# Exploring an antibody interface on a pentapeptide repeat protein

The binder, an antibody Fv, covers a patch of strands and loops on a pentapeptide repeat-containing protein from Cyanobacteriota. This surface mixes exposed tryptophans and aliphatic side chains with serines and a few charged groups. All structures and outcomes described here are computed predictions, with no experimental measurement behind them.

Target sequence: MDTCELLKLYAVGERDFPETKLSNADLVGENLSGINLSRSIIWSTNLSNTSLKRANLMLTSLAWSDLSGANLSGANLSGADLSGANLSGADLRGADLSGTILIQVNLAGAIMPDGITQN

Starting design: VH: EVQLVQSGAEVKKPGSSVKVSCKASGGSSSRFAASWVRQAPGQGLEWMGGIIPLYDFTNYAQKFQGRVTITADESTSTAYMELSSLRSEDTAVYYCARGNEGDSTEPFLFTSWGQGTLVTVSS VL: NFMLTQPHSVSESPGKTVTISCTRSSGNIGKHGLYWYQQRPGSAPTTVIYRNDQRPSGVPDRFSGSIDSSSNSASLTISGLKTEDEADYYCQSFDPSLDSAVFGGGTKLTVL

The two are predicted to dock like this:
């Protein structure tokens, strides 16, 4: 599935995209609130300034992806892999980070799940 | 520490197939993954492909597309690599390898290596 | 779709320092982690550097990795060279355009 197909289906009301494979993709500024991308591979993808409010990203690999400025408030990131991801300025309020891999993640200016801004 | 133990050496005729196994121990089976890397005599390391069952992901290097099949059995933490239509150029040591448990680099970038399986293809 | 280029061989005396280079043809070296493997003759590879500059447990701190963005290259540096360091060394990275691993051609280190 490519980004054009994903966005088309989302626009017509589809929300369930588990086990989706997206690498080296561009989704800058898209509205994907409430999307289910659980158990997906989303490597090296530009998700900067994307709305992912209340998204299900459980066990999803987002390694090396750009999530700078993304709205992840209320998202389920439990068990997700964010290794090498850029989350600078992201909004993570109320996000579930249980068991999330955060190796070499840029969190500068991110609002953490408890509402405290990371320096 | 994850340990990777491979099946024993094999001698094959041209045109046949070989299936090599790689059993992991000491890691979590819920995130099992593996890659296969080969090394012909006197040559460098060459990635063949990898598998991550959690994501229903299998990918192969272009050179081996159509001849290699990589599978896994999560219940036994065992990966398999089958190479068909063997030629003398396929004589090599075949390694399985993986990264850290739950790391997205597991099938591509490695911290654990199997001992190697020599496959000899002779006429 | 990129290549990693290493010198074919390097040599240096015991106690000295050697640097092995790995140059990426396009894209940003180190963005997806640059790994270094050591392979002694007749043995399986072992990892000496992961994620550009990290050492696995048990690897001596005389092994170090670095990235030079301006030349798009990585370096494996071995100080206090010992005869046991004589081996082949490979760099490796992830190619997101093909979802694949790319190895360098390898460097034979001789300790004279």
């Amino acid at each position: 599935m490519d980004t054009c197909e994903l966005l088309k289906l989302y626009a017509v009301g589809e929300r369930d995209f588990p086990e989706t494979k997206l690498s080296n993709a561009d989704l800058v500024g898209e509205n994907l609130s409430g999307i289910n991308l659980s158990r997906s591979i989303i490597w090296s993808t530009n998700l900067s300034n994307t709305s992912l409010k209340r998204a299900n990203l459980m066990l999803t690999s987002l390694a090396w992806s750009d999530l700078s400025g993304a709205n992840l408030s209320g998202a389920n990131l439990s068990g997700a892999d964010l290794s090498g991801a850029n989350l600078s300025g992201a909004d993570l309020r109320g996000a579930d980070l249980s068991g999330t891999i955060l190796i070499q993640v840029n969190l500068a200016g991110a609002i953490m799940p408890d509402g405290i801004t990371q320096n | 520490e994850v340990q990777l133990v491979q099946s024993g050496a094999e001698v094959k005729k041209p045109g046949s197939s070989v299936k090599v196994s790689c059993k992991a121990s000491g890691g979590s089976s819920s995130r099992f993954a593996a890659s296969w890397v080969r090394q012909a005599p006197g040559q460098g390391l060459e990635w063949m492909g990898g598998i991550i069952p959690l994501y229903d992901f299998t990918n192969y290097a272009q050179k081996f597309q159509g001849r290699v099949t990589i599978t896994a059995d999560e219940s036994t933490s065992t990966a398999y690599m089958e190479l068909s239509s063997l030629r003398s150029e396929d004589t090599a040591v075949y390694y399985c390898a993986r990264g850290n448990e739950g790391d997205s680099t597991e099938p591509f970038l490695f911290t654990s290596w199997g001992q190697g399986t020599l496959v000899t293809v002779s006429s | 779709n990129f290549m990693l280029t290493q010198p074919h061989s390097v040599s240096e005396s015991p106690g000295k320092t050697v640097t092995i280079s790995c140059t990426r043809s396009s894209g940003n070296i180190g963005k997806h982690g640059l790994y270094w493997y050591q392979q002694r003759p007749g043995s399986a590879p072992t990892t000496v550097i992961y994620r550009n500059d990290q050492r696995p447990s048990g690897v001596p701190d005389r092994f170090s990795g670095s990235i030079d963005s301006s030349s798009n290259s990585a370096s494996l540096t071995i100080s206090g060279l010992k005869t046991e360091d004589e081996a082949d060394y490979y760099c490796q990275s992830f190619d997101p355009s093909l979802d694949s691993a790319v190895f360098g051609g390898g460097t034979k280190l001789t300790v004279l």

Residues are numbered sequentially along each chain, not by an antibody scheme. Each round makes replacements in the reference, the best design so far, and is judged against it.

## Round 1: heavy-chain F57I and F108L

Heavy-chain F57 in CDR-H2 rests against target K21, I41 and W43, and F108 in CDR-H3 also meets W43. What happens when they become isoleucine and leucine?

Result: The design scores far below the start, which remains the reference. No reliable pose emerges, so its contacts are unknown. One or both rings may be needed to seat the antibody around the target's tryptophan.

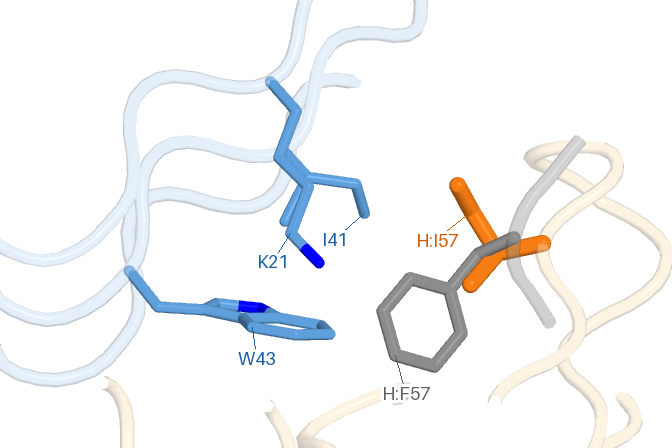
Heavy-chain F57I beside target K21, I41 and W43, with the old side chain gray, the new one orange and target residues blue. Here and below, any dashes link polar atoms that lie close in one sampled model; the text follows the consensus of the predictions, so the two can differ.

## Round 2: heavy-chain F32Q and light-chain H32I

Heavy-chain F32 in CDR-H1 has no stable target contact, while light-chain H32 in CDR-L1 hydrogen-bonds to target S44 and lies against W64. How do glutamine and isoleucine fare in their places?

Result: This is a better predicted binder and becomes the reference. Heavy-chain Q32 makes no stable contact either, and light-chain I32 keeps only W64. Heavy-chain R31 gains target I101 and heavy-chain Y55 bonds to the S61 backbone, while light-chain D99 loses its bond to S23. Neither replacement can be credited alone.

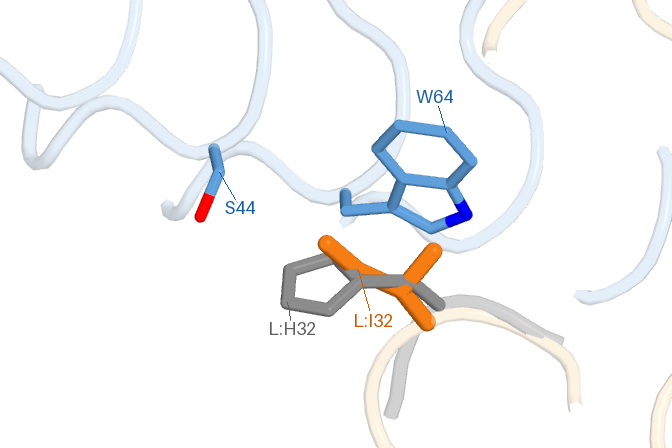
Light-chain H32I beside target S44 and W64.

## Round 3: light-chain F94W

Light-chain F94 in CDR-L3 touches both target W43 and W64. How does the larger ring of tryptophan compare?

Result: It is inferior by the score and is dropped. The new ring reaches both tryptophans, but heavy-chain P107 loses target W64, among other shifts. The added bulk may crowd its neighbours.

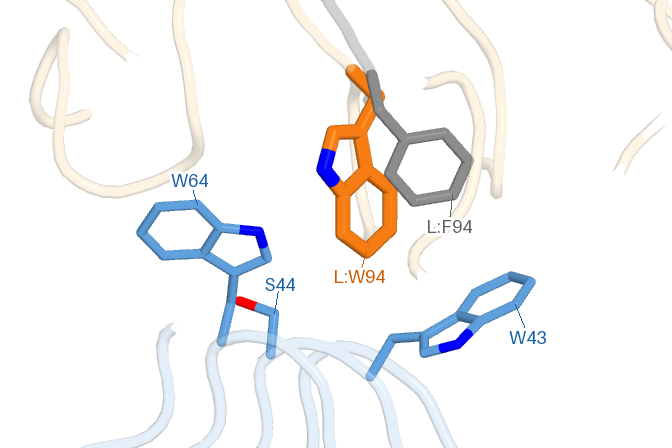
Light-chain F94W with target W43, S44 and W64.

## Round 4: heavy-chain R31L

Heavy-chain R31 in CDR-H1 hydrogen-bonds to the backbone of target G79 and leans on I101. What does leucine do here?

Result: The variant scores below the reference, so arginine stays. Leucine holds neither contact, probably because its shorter, nonpolar side chain has less reach and no hydrogen-bond donor.

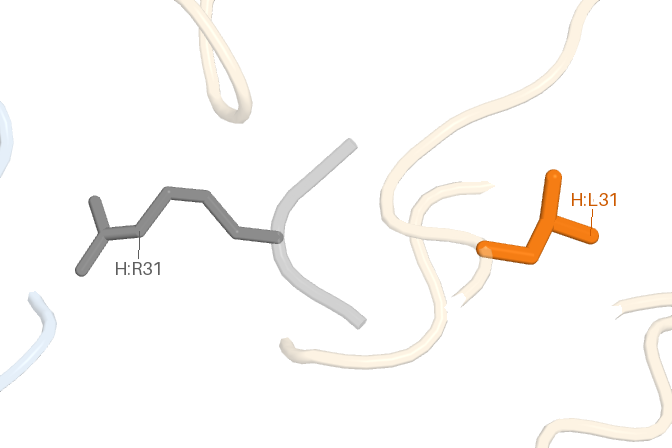
Heavy-chain R31L, with the old binder overlaid on the new pose and no target residue near enough to draw.

## Round 5: heavy-chain R31D and L54G

Heavy-chain R31 contacts target G79 and I101, and heavy-chain L54 in CDR-H2 grazes R39 and L59. What follows from aspartate and glycine at these positions?

Result: The pair gives a poorer predicted binder and is set aside. Neither new residue keeps a stable contact. Charged aspartate cannot donate a bond to a backbone carbonyl and glycine has no side chain to bury, so either could contribute.

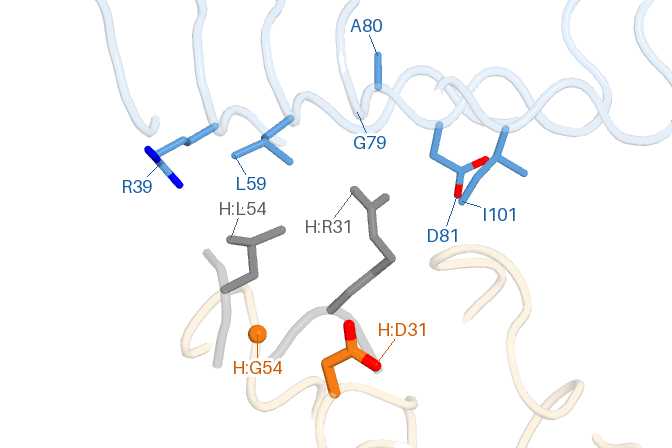
Heavy-chain R31D and L54G with target R39, L59, G79, D81 and I101.

## Round 6: heavy-chain R31K and light-chain F94L

Lysine preserves the charge of heavy-chain R31, which meets target G79 and I101. Leucine preserves the hydrophobicity of light-chain F94, which meets W43 and W64. How does the combination do?

Result: It scores far below the reference, which stands. Lysine loses the arginine's contacts, while leucine still touches both tryptophans. Heavy-chain Y55 loses target S40 and heavy-chain F57 loses W43, suggesting a disturbance that spreads to CDR-H2.

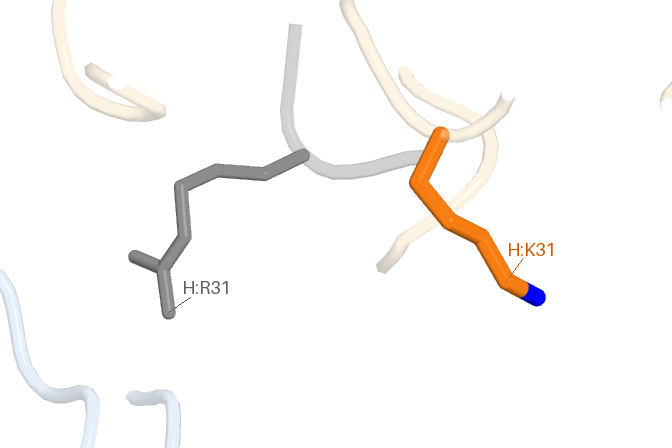
Heavy-chain R31K, with the old binder superimposed on the new pose and no target residue within drawing range.

## Round 7: heavy-chain L54F and T58I

In CDR-H2, heavy-chain L54 only brushes target R39 and L59, and heavy-chain T58 has no lasting contact. What if they become phenylalanine and isoleucine?

Result: The design is superior by the score, and both replacements carry forward. Heavy-chain F54 settles against R39 and L59, while the isoleucine gains no contact. Light-chain D99 regains its bond to target S23, and the contacts added in round 2 disappear. The broad ring plausibly covers surface that leucine hardly reaches, though its effect is not isolated.

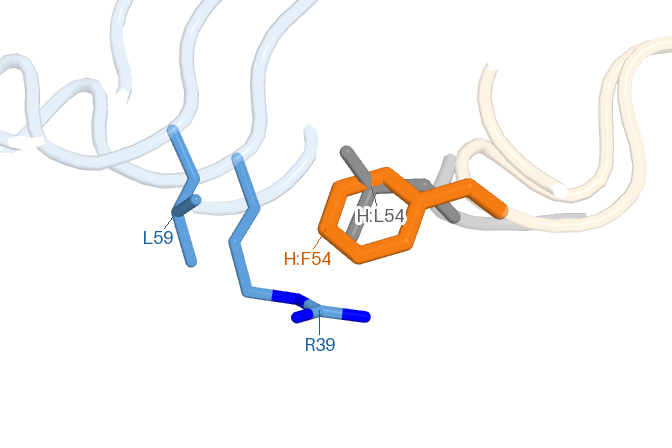
Heavy-chain L54F beside target R39 and L59.

## Round 8: heavy-chain S104Y

Heavy-chain S104 in CDR-H3 hydrogen-bonds to target S83 in the reference. What is the effect of tyrosine?

Result: The design is a poorer predicted binder, and serine is kept. Tyrosine finds no stable partner on the target. Its hydroxyl probably sits too far from the backbone to stand in for serine's.

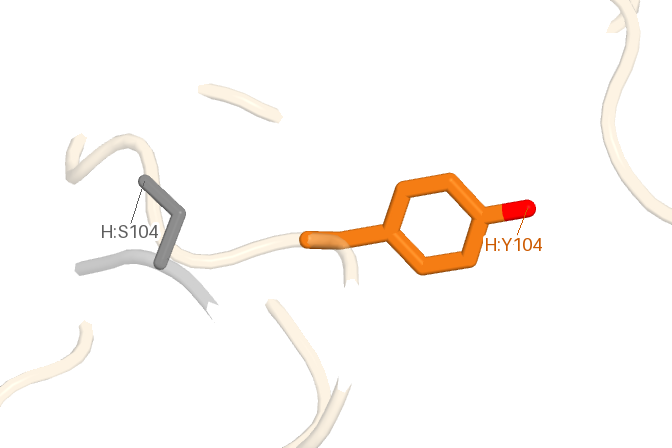
Heavy-chain S104Y, with the old binder overlaid on the new pose and no target residue close enough to show.

## Round 9: light-chain G33M

Light-chain G33 in CDR-L1 makes glancing contact with target W64. What comes of adding a methionine side chain?

Result: It scores below the reference and is not kept. Methionine does pack against W64, but heavy-chain P107 loses that same residue. As in round 3, the added bulk may displace existing packing.

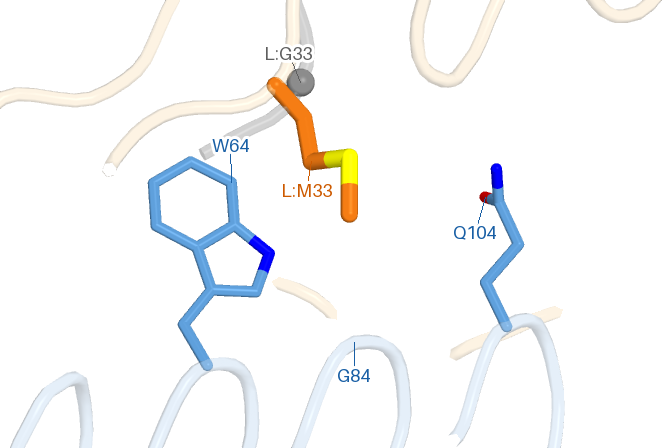
Light-chain G33M with target W64, G84 and Q104.

## Round 10: light-chain I32Y

Light-chain I32 lies against target W64. How does tyrosine, an aromatic ring with a polar tip, compare?

Result: The two designs score about level, so the reference is unchanged. Tyrosine keeps W64 and both touches and hydrogen-bonds to target S44. The contacts do not explain why these additions bring no gain.

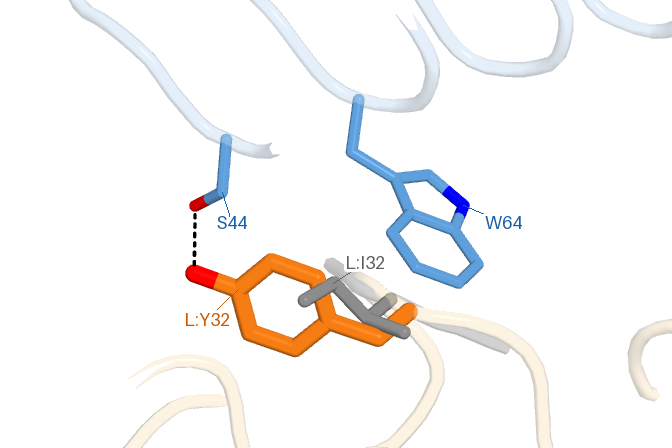
Light-chain I32Y beside target S44 and W64.

## Round 11: light-chain I32H

Light-chain I32 still contacts only target W64. What happens when the starting histidine returns?

Result: The design scores above the reference and takes its place. Histidine bonds to target S44 and rests on W64. Heavy-chain D56 and light-chain P96 gain backbone hydrogen bonds to target K21 and S23 respectively, and P96 also meets N24. Since tyrosine bonds to S44 too, histidine's advantage may lie in a compact ring that lets the wider interface settle.

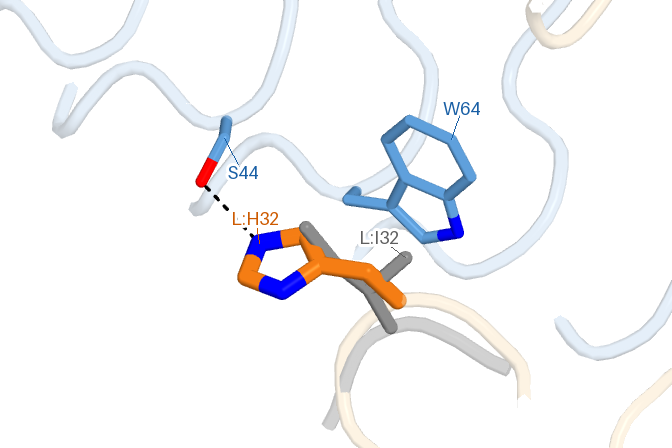
Light-chain I32H beside target S44 and W64.

## Round 12: heavy-chain R31K

Heavy-chain R31 now lies along target L59 and bonds to the G79 backbone. How does lysine fare as the only replacement?

Result: Lysine is inferior by the score, and arginine remains. It only skims L59 and G79, and the backbone bonds gained in round 11 vanish. Positive charge alone seems insufficient, which points to the reach and hydrogen bonding of arginine's guanidinium group.

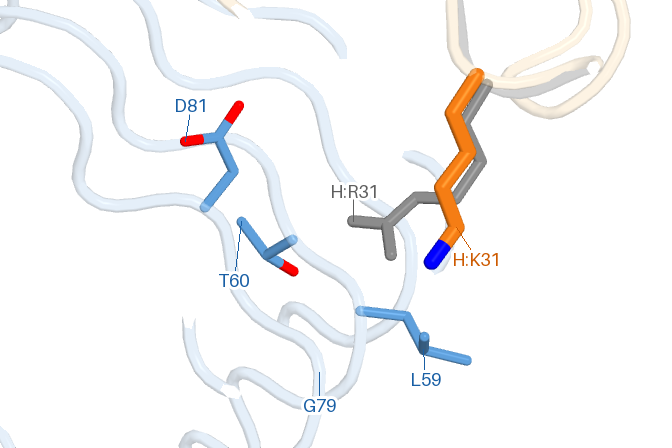
Heavy-chain R31K with target L59, T60, G79 and D81.

## Round 13: heavy-chain F57I and P107R

Heavy-chain F57 covers target K21, I41 and W43, while heavy-chain P107 in CDR-H3 touches W43 and W64. What do isoleucine and arginine bring?

Result: They give a far poorer predicted binder and are discarded. Isoleucine loses K21, arginine loses W64, and light-chain F94 parts from W43. New CDR-H3 hydrogen bonds to target D81 and W64 apparently cannot offset the disrupted packing.

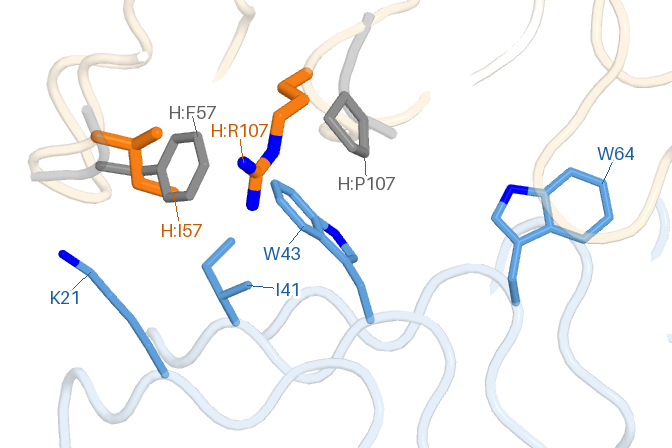
Heavy-chain F57I and P107R with target K21, I41, W43 and W64.

## Round 14: heavy-chain T105S and P107M

In CDR-H3, heavy-chain T105 bonds to target D81 through backbone and side chain, and heavy-chain P107 meets W43 and W64. What changes with serine and methionine?

Result: The design is far inferior by the score, and the reference holds. Serine preserves the D81 bonds, but methionine keeps only W43. Losing proline's packing and rigidity is the likelier cause, although the replacements are not tested separately.

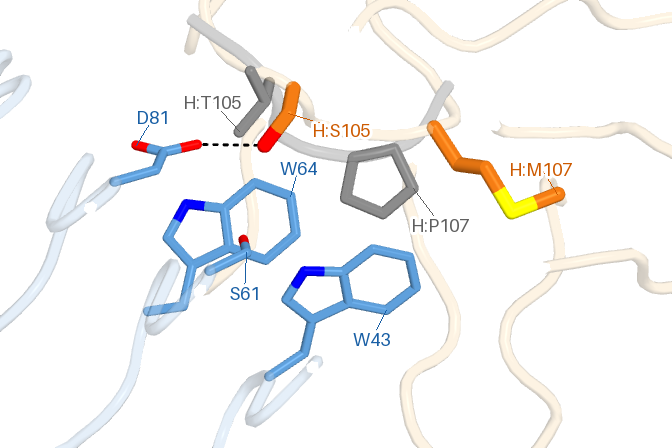
Heavy-chain T105S and P107M with target W43, S61, W64 and D81.

## Round 15: heavy-chain R31N and F54I

Heavy-chain R31 and F54 share target L59, with the arginine also reaching G79 and the ring reaching R39. How do asparagine and isoleucine serve instead?

Result: This variant scores far below the reference and is dropped. Neither residue holds a stable contact, and heavy-chain Y55 loses target S40. The shorter side chains probably leave the area around L59 poorly covered.

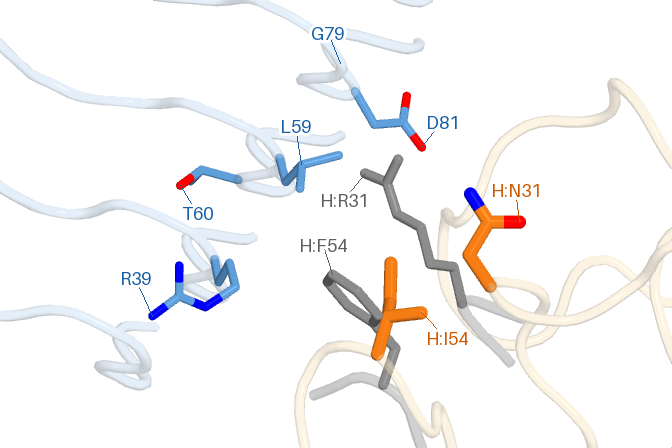
Heavy-chain R31N and F54I with target R39, L59, T60, G79 and D81.

## Round 16: heavy-chain F57S and light-chain K31P

Heavy-chain F57 sits on target K21, I41 and W43, and light-chain K31 in CDR-L1 grazes W64. What happens with serine and proline?

Result: The design is a far poorer predicted binder, leaving the reference in place. Proline still grazes W64, but serine loses W43 and hardly reaches K21 or I41. The missing ring is a plausible cause, though proline could also reshape its loop.

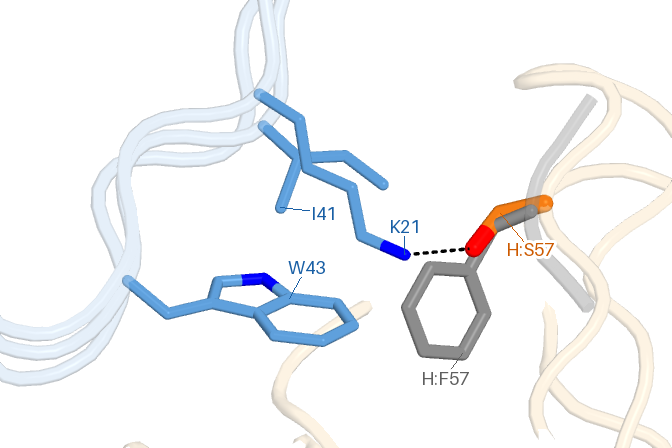
Heavy-chain F57S beside target K21, I41 and W43.

## The final design: heavy-chain F32Q, L54F and T58I

The best design is the reference from round 11, with light-chain H32 restored. It scores far above the start, and its interface is predicted with confidence.

Final sequence: VH: EVQLVQSGAEVKKPGSSVKVSCKASGGSSSRQAASWVRQAPGQGLEWMGGIIPFYDFINYAQKFQGRVTITADESTSTAYMELSSLRSEDTAVYYCARGNEGDSTEPFLFTSWGQGTLVTVSS VL: NFMLTQPHSVSESPGKTVTISCTRSSGNIGKHGLYWYQQRPGSAPTTVIYRNDQRPSGVPDRFSGSIDSSSNSASLTISGLKTEDEADYYCQSFDPSLDSAVFGGGTKLTVL

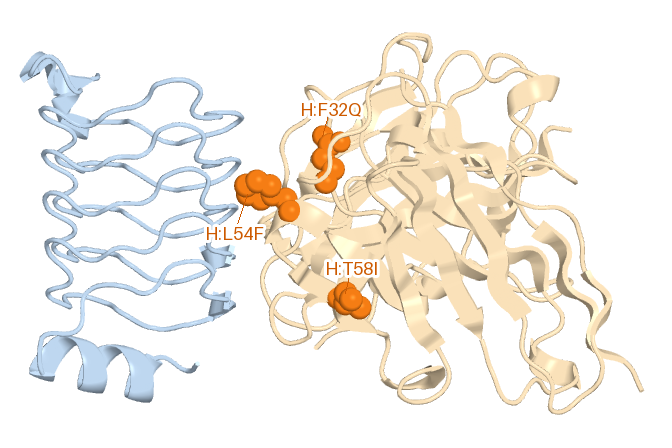
The whole final complex, with the target pale blue, the binder pale orange and side chains that differ from the start as orange spheres.

## What does this target want from a binder?

The predictions favor closely fitted packing around target W43 and W64, notably from heavy-chain F57 and P107 and light-chain F94. Every design lacking heavy-chain F57 or P107 scores far below its reference, although each carries another replacement. At light-chain position 32, histidine is preferred to isoleucine, while tyrosine offers no gain.

Around target R39, L59 and G79, the predictions favor arginine at heavy-chain position 31 and, on evidence from paired replacements, phenylalanine at 54. Near target D81 and S83, small hydroxyl side chains appear to suit heavy-chain positions 104 and 105. Heavy-chain I52 and Y55 and light-chain R51, P96 and D99 also carry the modelled interface, but remain untested.

The changes to avoid, by these predictions, are shortening heavy-chain R31, removing the CDR-H2 phenylalanines or heavy-chain P107, and adding bulk at heavy-chain 104 or light-chain 33 and 94. A new contact with target W64 is no sure gain when an existing one is lost with it.